# A minibinder for a bacterial DUF4160 protein

The target is a bacterial protein containing a DUF4160 domain, and the sequence used here may represent just one domain of it.

Target sequence: MPTVLNVFGYRFFFYSNDHDPPHIHVEKGNATAKFLLRPIELVKSKGFGAKDLKEIRKFIELYQLTLERSWNEYFDNK

The starting binder has 85 residues: DNIFIEGAIIIMLLQRAFPAPRIQNYWQQRFEEIIMRNRDNSARLRRELERLIDELERREASTPRQRRLIREMRRAVREYFRRNA

Folding the sequences together gives this model.
Amino acid sequence: MPTVLNVFGYRFFFYSNDHDPPHIHVEKGNATAKFLLRPIELVKSKGFGAKDLKEIRKFIELYQLTLERSWNEYFDNK
Amino acid sequence: DNIFIEGAIIIMLLQRAFPAPRIQNYWQQRFEEIIMRNRDNSARLRRELERLIDELERREASTPRQRRLIREMRRAVREYFRRNA
């Protein structure tokens, strides 16, 4: 479980057992969500409100190149 | 418009410049606190961010790469306040 980013209480990470298209998991407190990266799309969410999900999407948009690069570096080198 | 986006840029640059978790966590917490506490006062927010970036550079920066990333942090602050003046 590489942690890619931690910002304003949101943790962004992915799992090492990945067979899915590039994606990122987000958690804050008890809330969790999963987004695809190409294109950026919410897959599922638990505990986040609509305002939180909009903010999370903006963070993913901002960090998209970083998230994709971290994904490629982790999985392409293994 | 959204200081949290600019805050996230600053924090991303911090994480790139200082990969050690203890250093990242300490400074990131301070940046987040300044932003949360001062988001409703633009002049104070800018002043506190600039002051914190100066302190970060003085206490932690030791390489040209780290100083370049800190210059990018300062640019992000200036750009935000120029757009939201």

The site on the target combines a strand running from Val4 to Val7, a loop at Phe8 and Gly9, and a helical face made of Glu55, Lys58, Phe59, Leu62, Tyr63 and Thr66. All structures and effects on binding are computed, and none has been tested by experiment. Each variant carries mutations in the binder and is compared with the incumbent, the best design up to that point.

## The middle of the binder's first helix

The first variant changes methionine 12 to valine. The starting design has no reliable placement on the target, so Met12 has no assignable partners. On a first computed look, the mutation seems to hurt binding. The variant cannot be placed reliably either. Valine's β-branched side chain is generally unfavorable in helices, which may contribute.

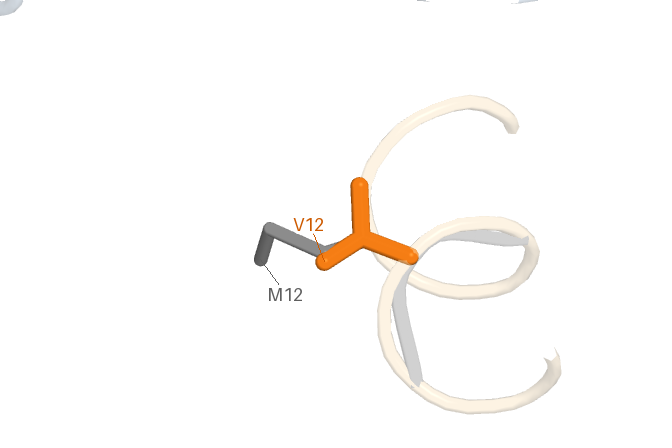
Methionine 12 to valine, with the old binder laid onto the new pose, the old side chain gray and the new one orange; target residues, blue in close-ups, are too distant to appear here. Here and below, any dashes link polar atoms that lie close in one sampled model; the text follows the consensus of the predictions, so the two can differ.

The next variant combines isoleucine 11 to threonine with isoleucine 35 to valine, in the first and second helices respectively. Neither isoleucine has a defined contact. The model reports impaired binding, and the starting design is kept. The complex remains uncertain, and this comparison cannot separate the two mutations.

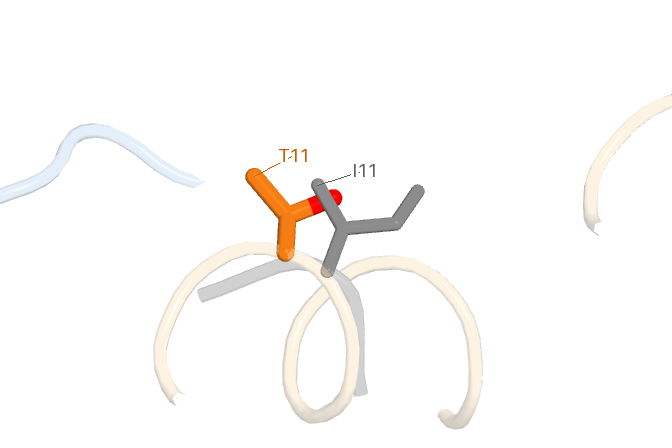
Isoleucine 11 to threonine, with the old binder laid onto the new pose and no target residue near enough to draw.

Alanine 8 to lysine puts a long, charged side chain at another first-helix position whose partners are undefined. Introducing it decreases the predicted affinity. No dependable binding arrangement emerges, so contacts cannot explain the loss.

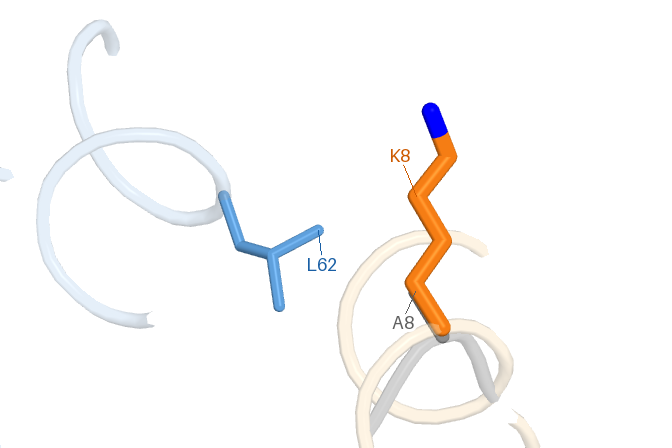
Alanine 8 to lysine near target Leu62, with the old binder laid onto the new pose.

Methionine 12 to leucine revisits a residue that still has no assignable contacts. Following this mutation, predicted binding is enhanced, and the variant becomes the incumbent. The binder now takes up a defined position, with Leu12 resting against target Leu62 and Tyr63 and its backbone hydrogen-bonded to Tyr63. Leucine is less flexible than methionine, yet reaches farther and suits a helix better than valine, which plausibly accounts for both results at this position.

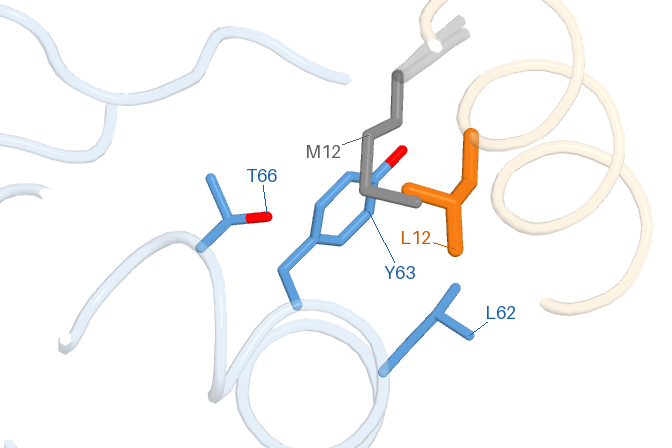
Methionine 12 to leucine, with target Leu62, Tyr63 and Thr66.

## The target's loop and strand

Isoleucine 9 to arginine comes together with methionine 36 to tyrosine. In the binder's first helix, Ile9 lies against target Leu62; in its second, Met36 only grazes target Phe8. At first pass, the pair seems to help modeled binding, and both mutations are carried forward.

Arg9 keeps the contact with Leu62, while Tyr36 leans on Phe8 and hydrogen-bonds to its backbone. Elsewhere, binder Phe4 loses its contact with target Glu55. Tyrosine looks well suited to the loop, offering a ring for an aromatic neighbor and a hydroxyl for exposed backbone, but this variant alone cannot apportion the gain.

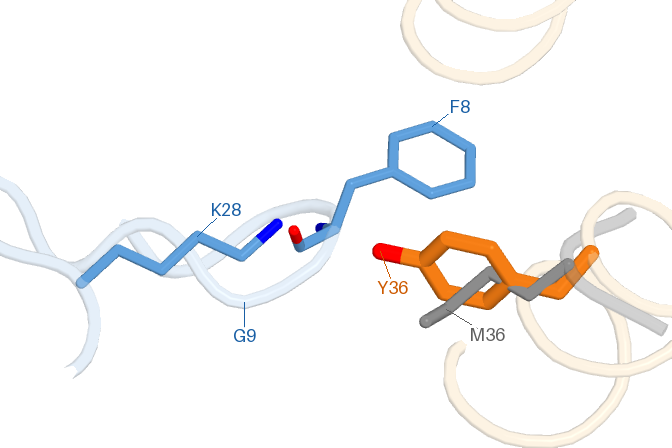
Methionine 36 to tyrosine, with target Phe8, Gly9 and Lys28.

Isoleucine 35 to valine, now made alone, trims a carbon from a side chain that touches target Phe8. The model returns improved binding, and Val35 joins the incumbent. It touches the same ring, so the contacts give no clear explanation, though a smaller residue may fit more comfortably. The result casts suspicion on binder Thr11 in the earlier pairing, with the caution that the surrounding sequence has since changed.

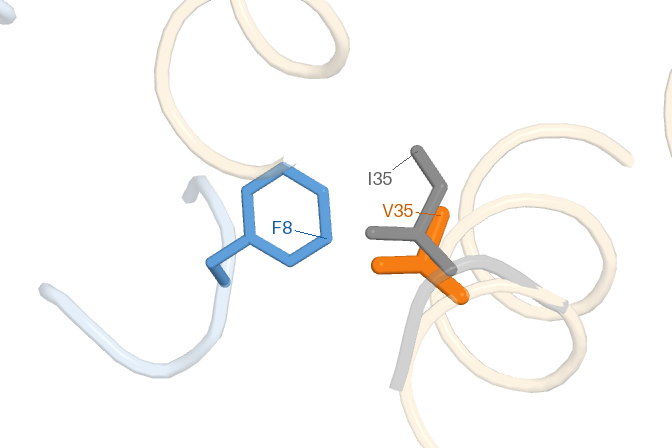
Isoleucine 35 to valine beside target Phe8.

Glutamine 28 to asparagine shortens a second-helix side chain that hydrogen-bonds to the backbone of target Asn6. Introducing it sharply decreases the predicted affinity. Asn28 makes no lasting contact with the target. Its amide is chemically the same as glutamine's, but with one methylene fewer it probably cannot reach the strand.

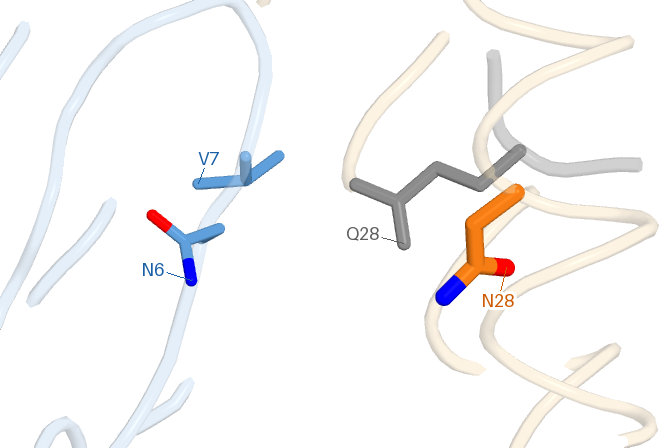
Glutamine 28 to asparagine, with target Asn6 and Val7.

## Along the target's helix

Asparagine 2 to serine alters the binder's N-terminal loop, where Asn2 brushes target Glu55. Following the mutation, predicted binding is essentially unaltered, and the incumbent stays. Ser2 meets Glu55 just as lightly, suggesting that neither small polar residue contributes much.

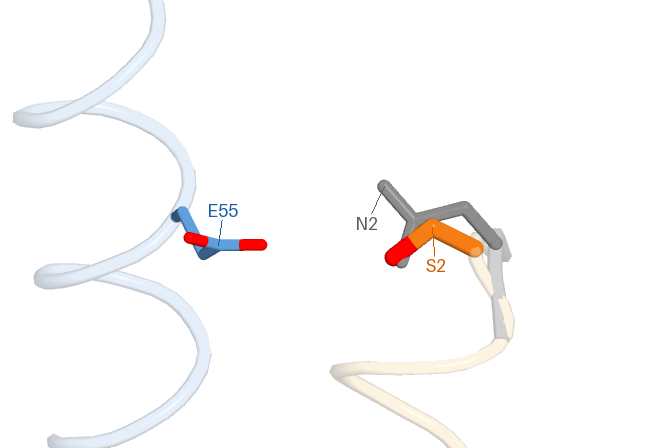
Asparagine 2 to serine near target Glu55.

Arginine 9 to isoleucine is paired with asparagine 38 to histidine. Arg9 rests on target Leu62, whereas Asn38, in the binder's second helix, has no persistent partner on the target. A quick reading of the prediction suggests that the pair hurts binding. Ile9 still meets Leu62 and His38 is no more engaged than asparagine, so the contacts leave the loss unexplained.

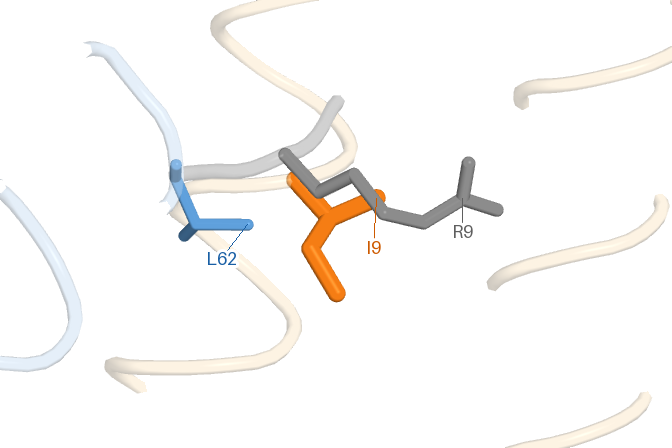
Arginine 9 to isoleucine in the paired variant, with target Leu62.

Another variant joins arginine 9 to tryptophan with glutamine 28 to asparagine, changing the partners of target Leu62 and the target Asn6 backbone. The model output shows severely impaired binding. The binder no longer settles into a credible position. Since Asn28 alone produces a large predicted loss, little can be concluded about tryptophan.

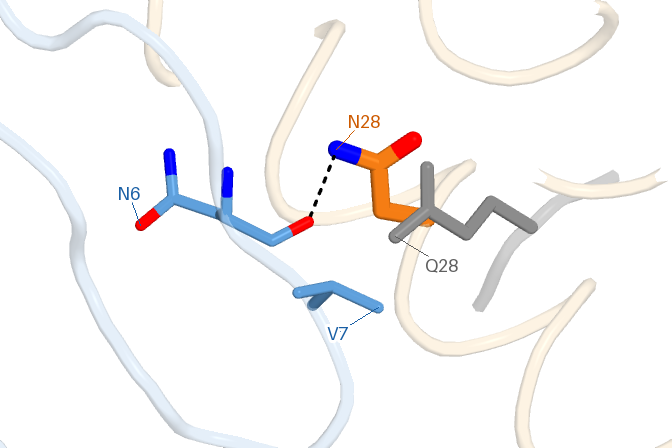
Glutamine 28 to asparagine in the paired variant, with target Asn6 and Val7.

Isoleucine 5 to valine shortens a first-helix residue that lies across target Glu55, Lys58 and Phe59. Introducing it leaves the predicted affinity about the same, and Ile5 is retained. Val5 keeps only the contact with Lys58. The lost contacts apparently add little, a reminder that touching the target and contributing to binding are different things.

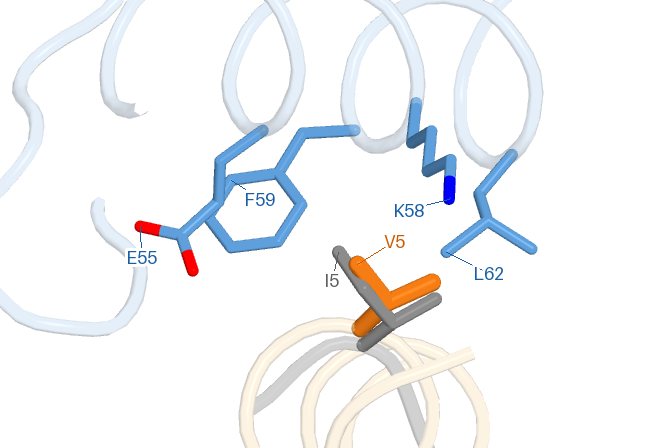
Isoleucine 5 to valine, with target Glu55, Lys58, Phe59 and Leu62.

Arginine 9 to isoleucine is next made by itself, at the position facing target Leu62. Following this mutation, computed binding is greatly reduced. Ile9 touches Leu62 too, so the contacts do not reveal the cause. Arginine may be preferred because it favors a helix and can lay its aliphatic stem on the leucine while its charged tip stays in water. Isolating the mutation suggests that Arg9 contributed to the earlier gain made alongside Tyr36.

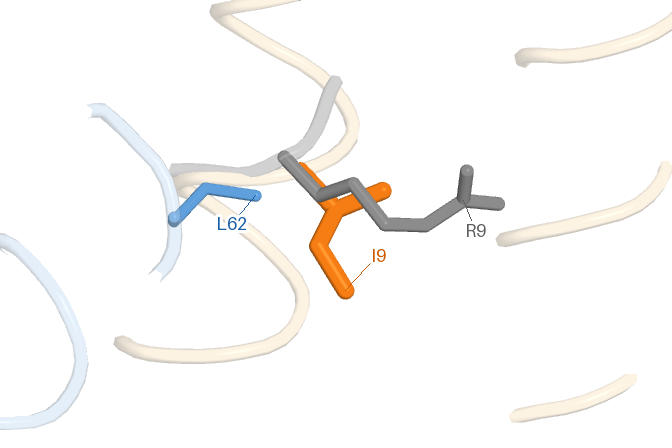
Arginine 9 to isoleucine alone, with target Leu62.

Alanine 8 to threonine enlarges a residue that sits against target Phe59 and hydrogen-bonds through its own backbone to target Tyr63. The model indicates strongly impaired binding. The variant has no trustworthy placement on the target. A likely reading is that the binder's helix approaches too closely here to admit much more than a methyl group, which would also fit the earlier result with lysine.

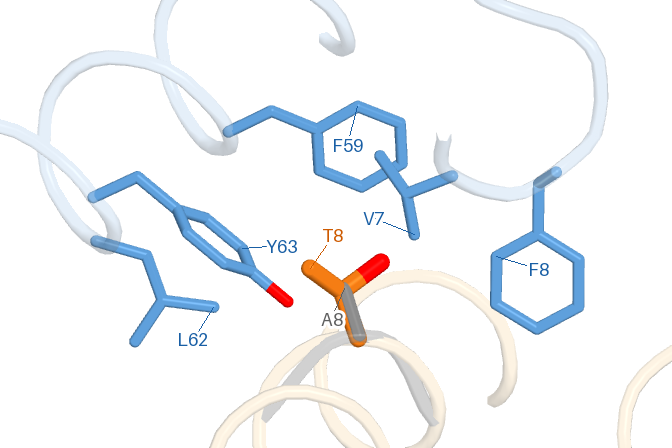
Alanine 8 to threonine, with the variant laid onto the earlier design's pose beside target Val7, Phe8, Phe59, Leu62 and Tyr63.

Isoleucine 5 to methionine puts a longer, unbranched chain in place of the one touching target Glu55, Lys58 and Phe59. Introducing it markedly decreases the expected affinity. Met5 contacts target Lys58, Phe59 and Leu62. Farther along the binder, Ala8 gains a contact with target Tyr63, while Leu12 loses its backbone hydrogen bond to that tyrosine. Methionine may therefore shift the seating of the helix in a way that the smaller valine does not.

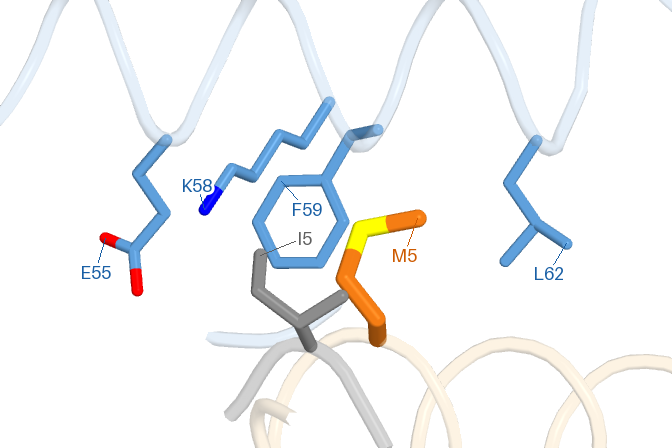
Isoleucine 5 to methionine, with target Glu55, Lys58, Phe59 and Leu62.

At the binder's N-terminus, aspartate 1 to glutamate accompanies asparagine 2 to lysine. Asp1 forms a salt bridge with target Lys58, and Asn2 lightly touches target Glu55. Following these mutations, predicted binding is much reduced. The arrangement of the complex becomes uncertain. A longer acid might misplace the salt bridge, or the new lysine might repel Lys58, but neither mutation is tested alone.

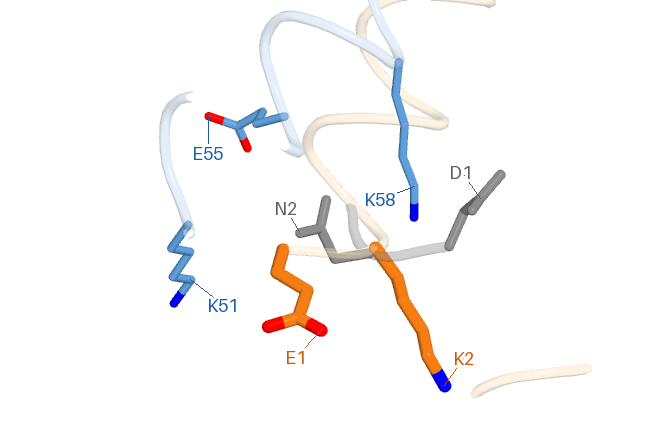
Aspartate 1 to glutamate and asparagine 2 to lysine, with the variant laid onto the earlier design's pose near target Lys51, Glu55 and Lys58.

## Around target Phe8

Glutamate 32 to methionine replaces a second-helix residue that both lies against target Phe8 and hydrogen-bonds to its backbone. On a first computed look, the mutation seems to hurt binding badly. No reliable complex is obtained. Methionine has a similar reach but is a poor hydrogen-bond partner, so the loss plausibly reflects a need for a polar group at the loop's backbone.

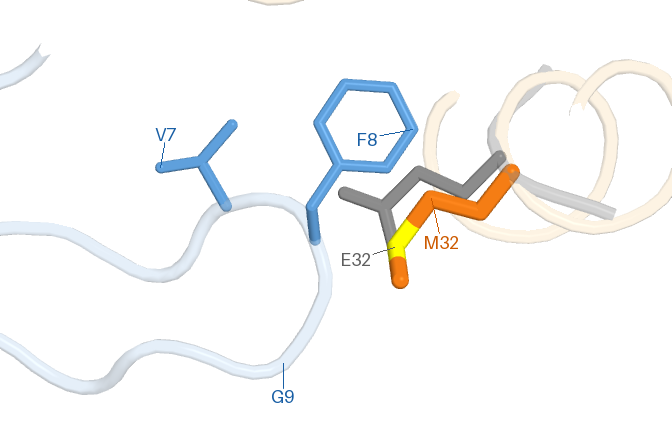
Glutamate 32 to methionine, with the variant laid onto the earlier design's pose beside target Val7, Phe8 and Gly9.

Phenylalanine 4 to tyrosine and glutamine 15 to arginine are made together in the first helix. Phe4 rests against target Phe8, while Gln15 skims target Leu5, Asn6 and Tyr63. The model reports improved binding, and this variant becomes the incumbent. Tyr4 preserves the contact with Phe8, and Arg15 makes only glancing contact with target Val4, Leu5 and Tyr63. These small differences do not readily explain the gain.

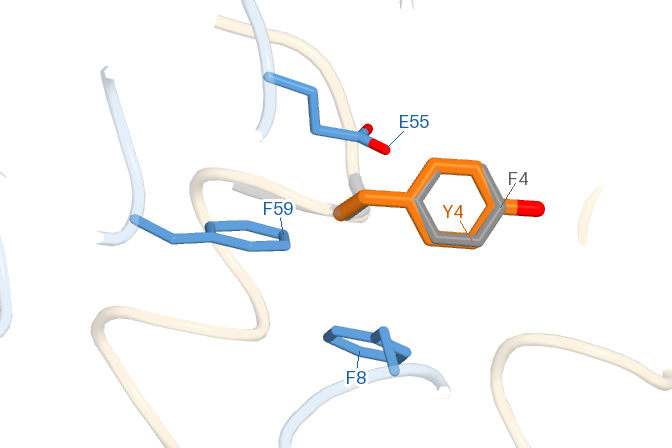
Phenylalanine 4 to tyrosine, with target Phe8, Glu55 and Phe59.

Tyrosine 4 to phenylalanine removes the hydroxyl from the ring touching target Phe8, while binder Arg15 stays in place. Introducing this reversion leaves the predicted affinity roughly unchanged, so the incumbent keeps Tyr4. Phe4 makes the same contact. The hydroxyl thus appears dispensable, which points to Arg15 as the likelier source of the preceding improvement.

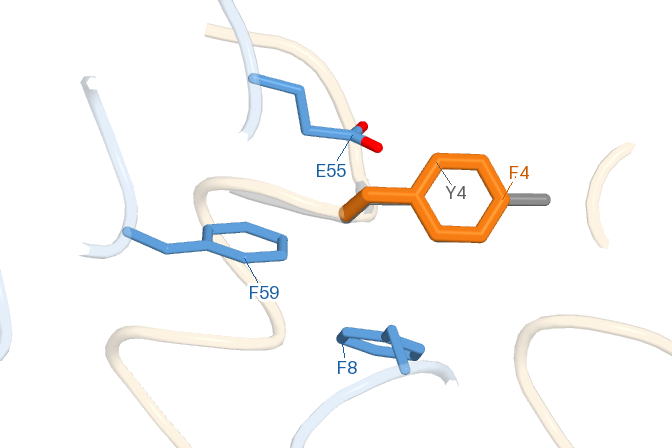
Tyrosine 4 to phenylalanine, with target Phe8, Glu55 and Phe59.

## The interface as a whole

The best design overall differs from the start by carrying Tyr4, Arg9, Leu12, Arg15, Val35 and Tyr36. It is predicted to bind far better than the starting design, and its modeled interface is well defined.

Final sequence: DNIYIEGARIILLLRRAFPAPRIQNYWQQRFEEIVYRNRDNSARLRRELERLIDELERREASTPRQRRLIREMRRAVREYFRRNA

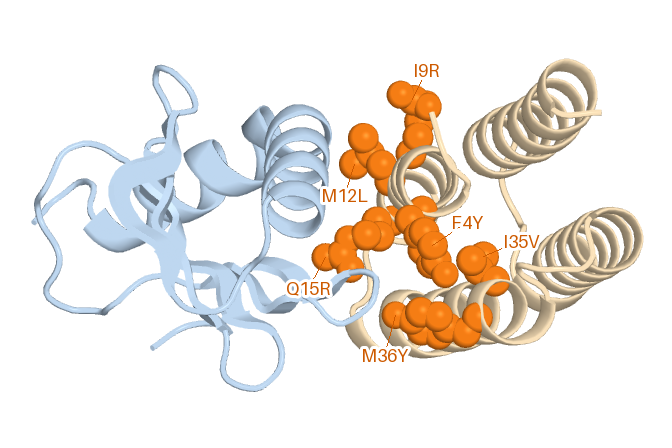
The final complex, with the target pale blue, the binder pale orange and the side chains that differ from the start as orange spheres.

Against the target's helix, the predictions favor a closely fitted, largely nonpolar face on the binder's first helix. This means leucine at binder position 12 against target Tyr63, alanine at 8 against target Phe59, and isoleucine or valine at 5 beside target Lys58. The backbone at binder positions 8 and 12 also hydrogen-bonds to Tyr63. Arginine is favored at position 9, over target Leu62, and probably at 15, for reasons the contacts leave open.

At the target's strand and loop, the predictions favor a hydrophobic enclosure for Phe8 together with polar groups that reach the backbone. Binder Tyr4, Ile11, Phe31, Glu32, Val35 and Tyr36 form the enclosure, with phenylalanine serving about equally well at position 4. Binder Gln28 hydrogen-bonds to the backbone of target Asn6, and Glu32 and Tyr36 to that of target Phe8.

The predictions argue against larger residues at binder position 8, methionine at 5 or 32, isoleucine at 9, valine at 12 and a shorter amide at 28. They also counsel care around the salt bridge between binder Asp1 and target Lys58. Chemical similarity alone is a poor guide at this site, where a single carbon can make little modeled difference at one position and cost a hydrogen bond at another.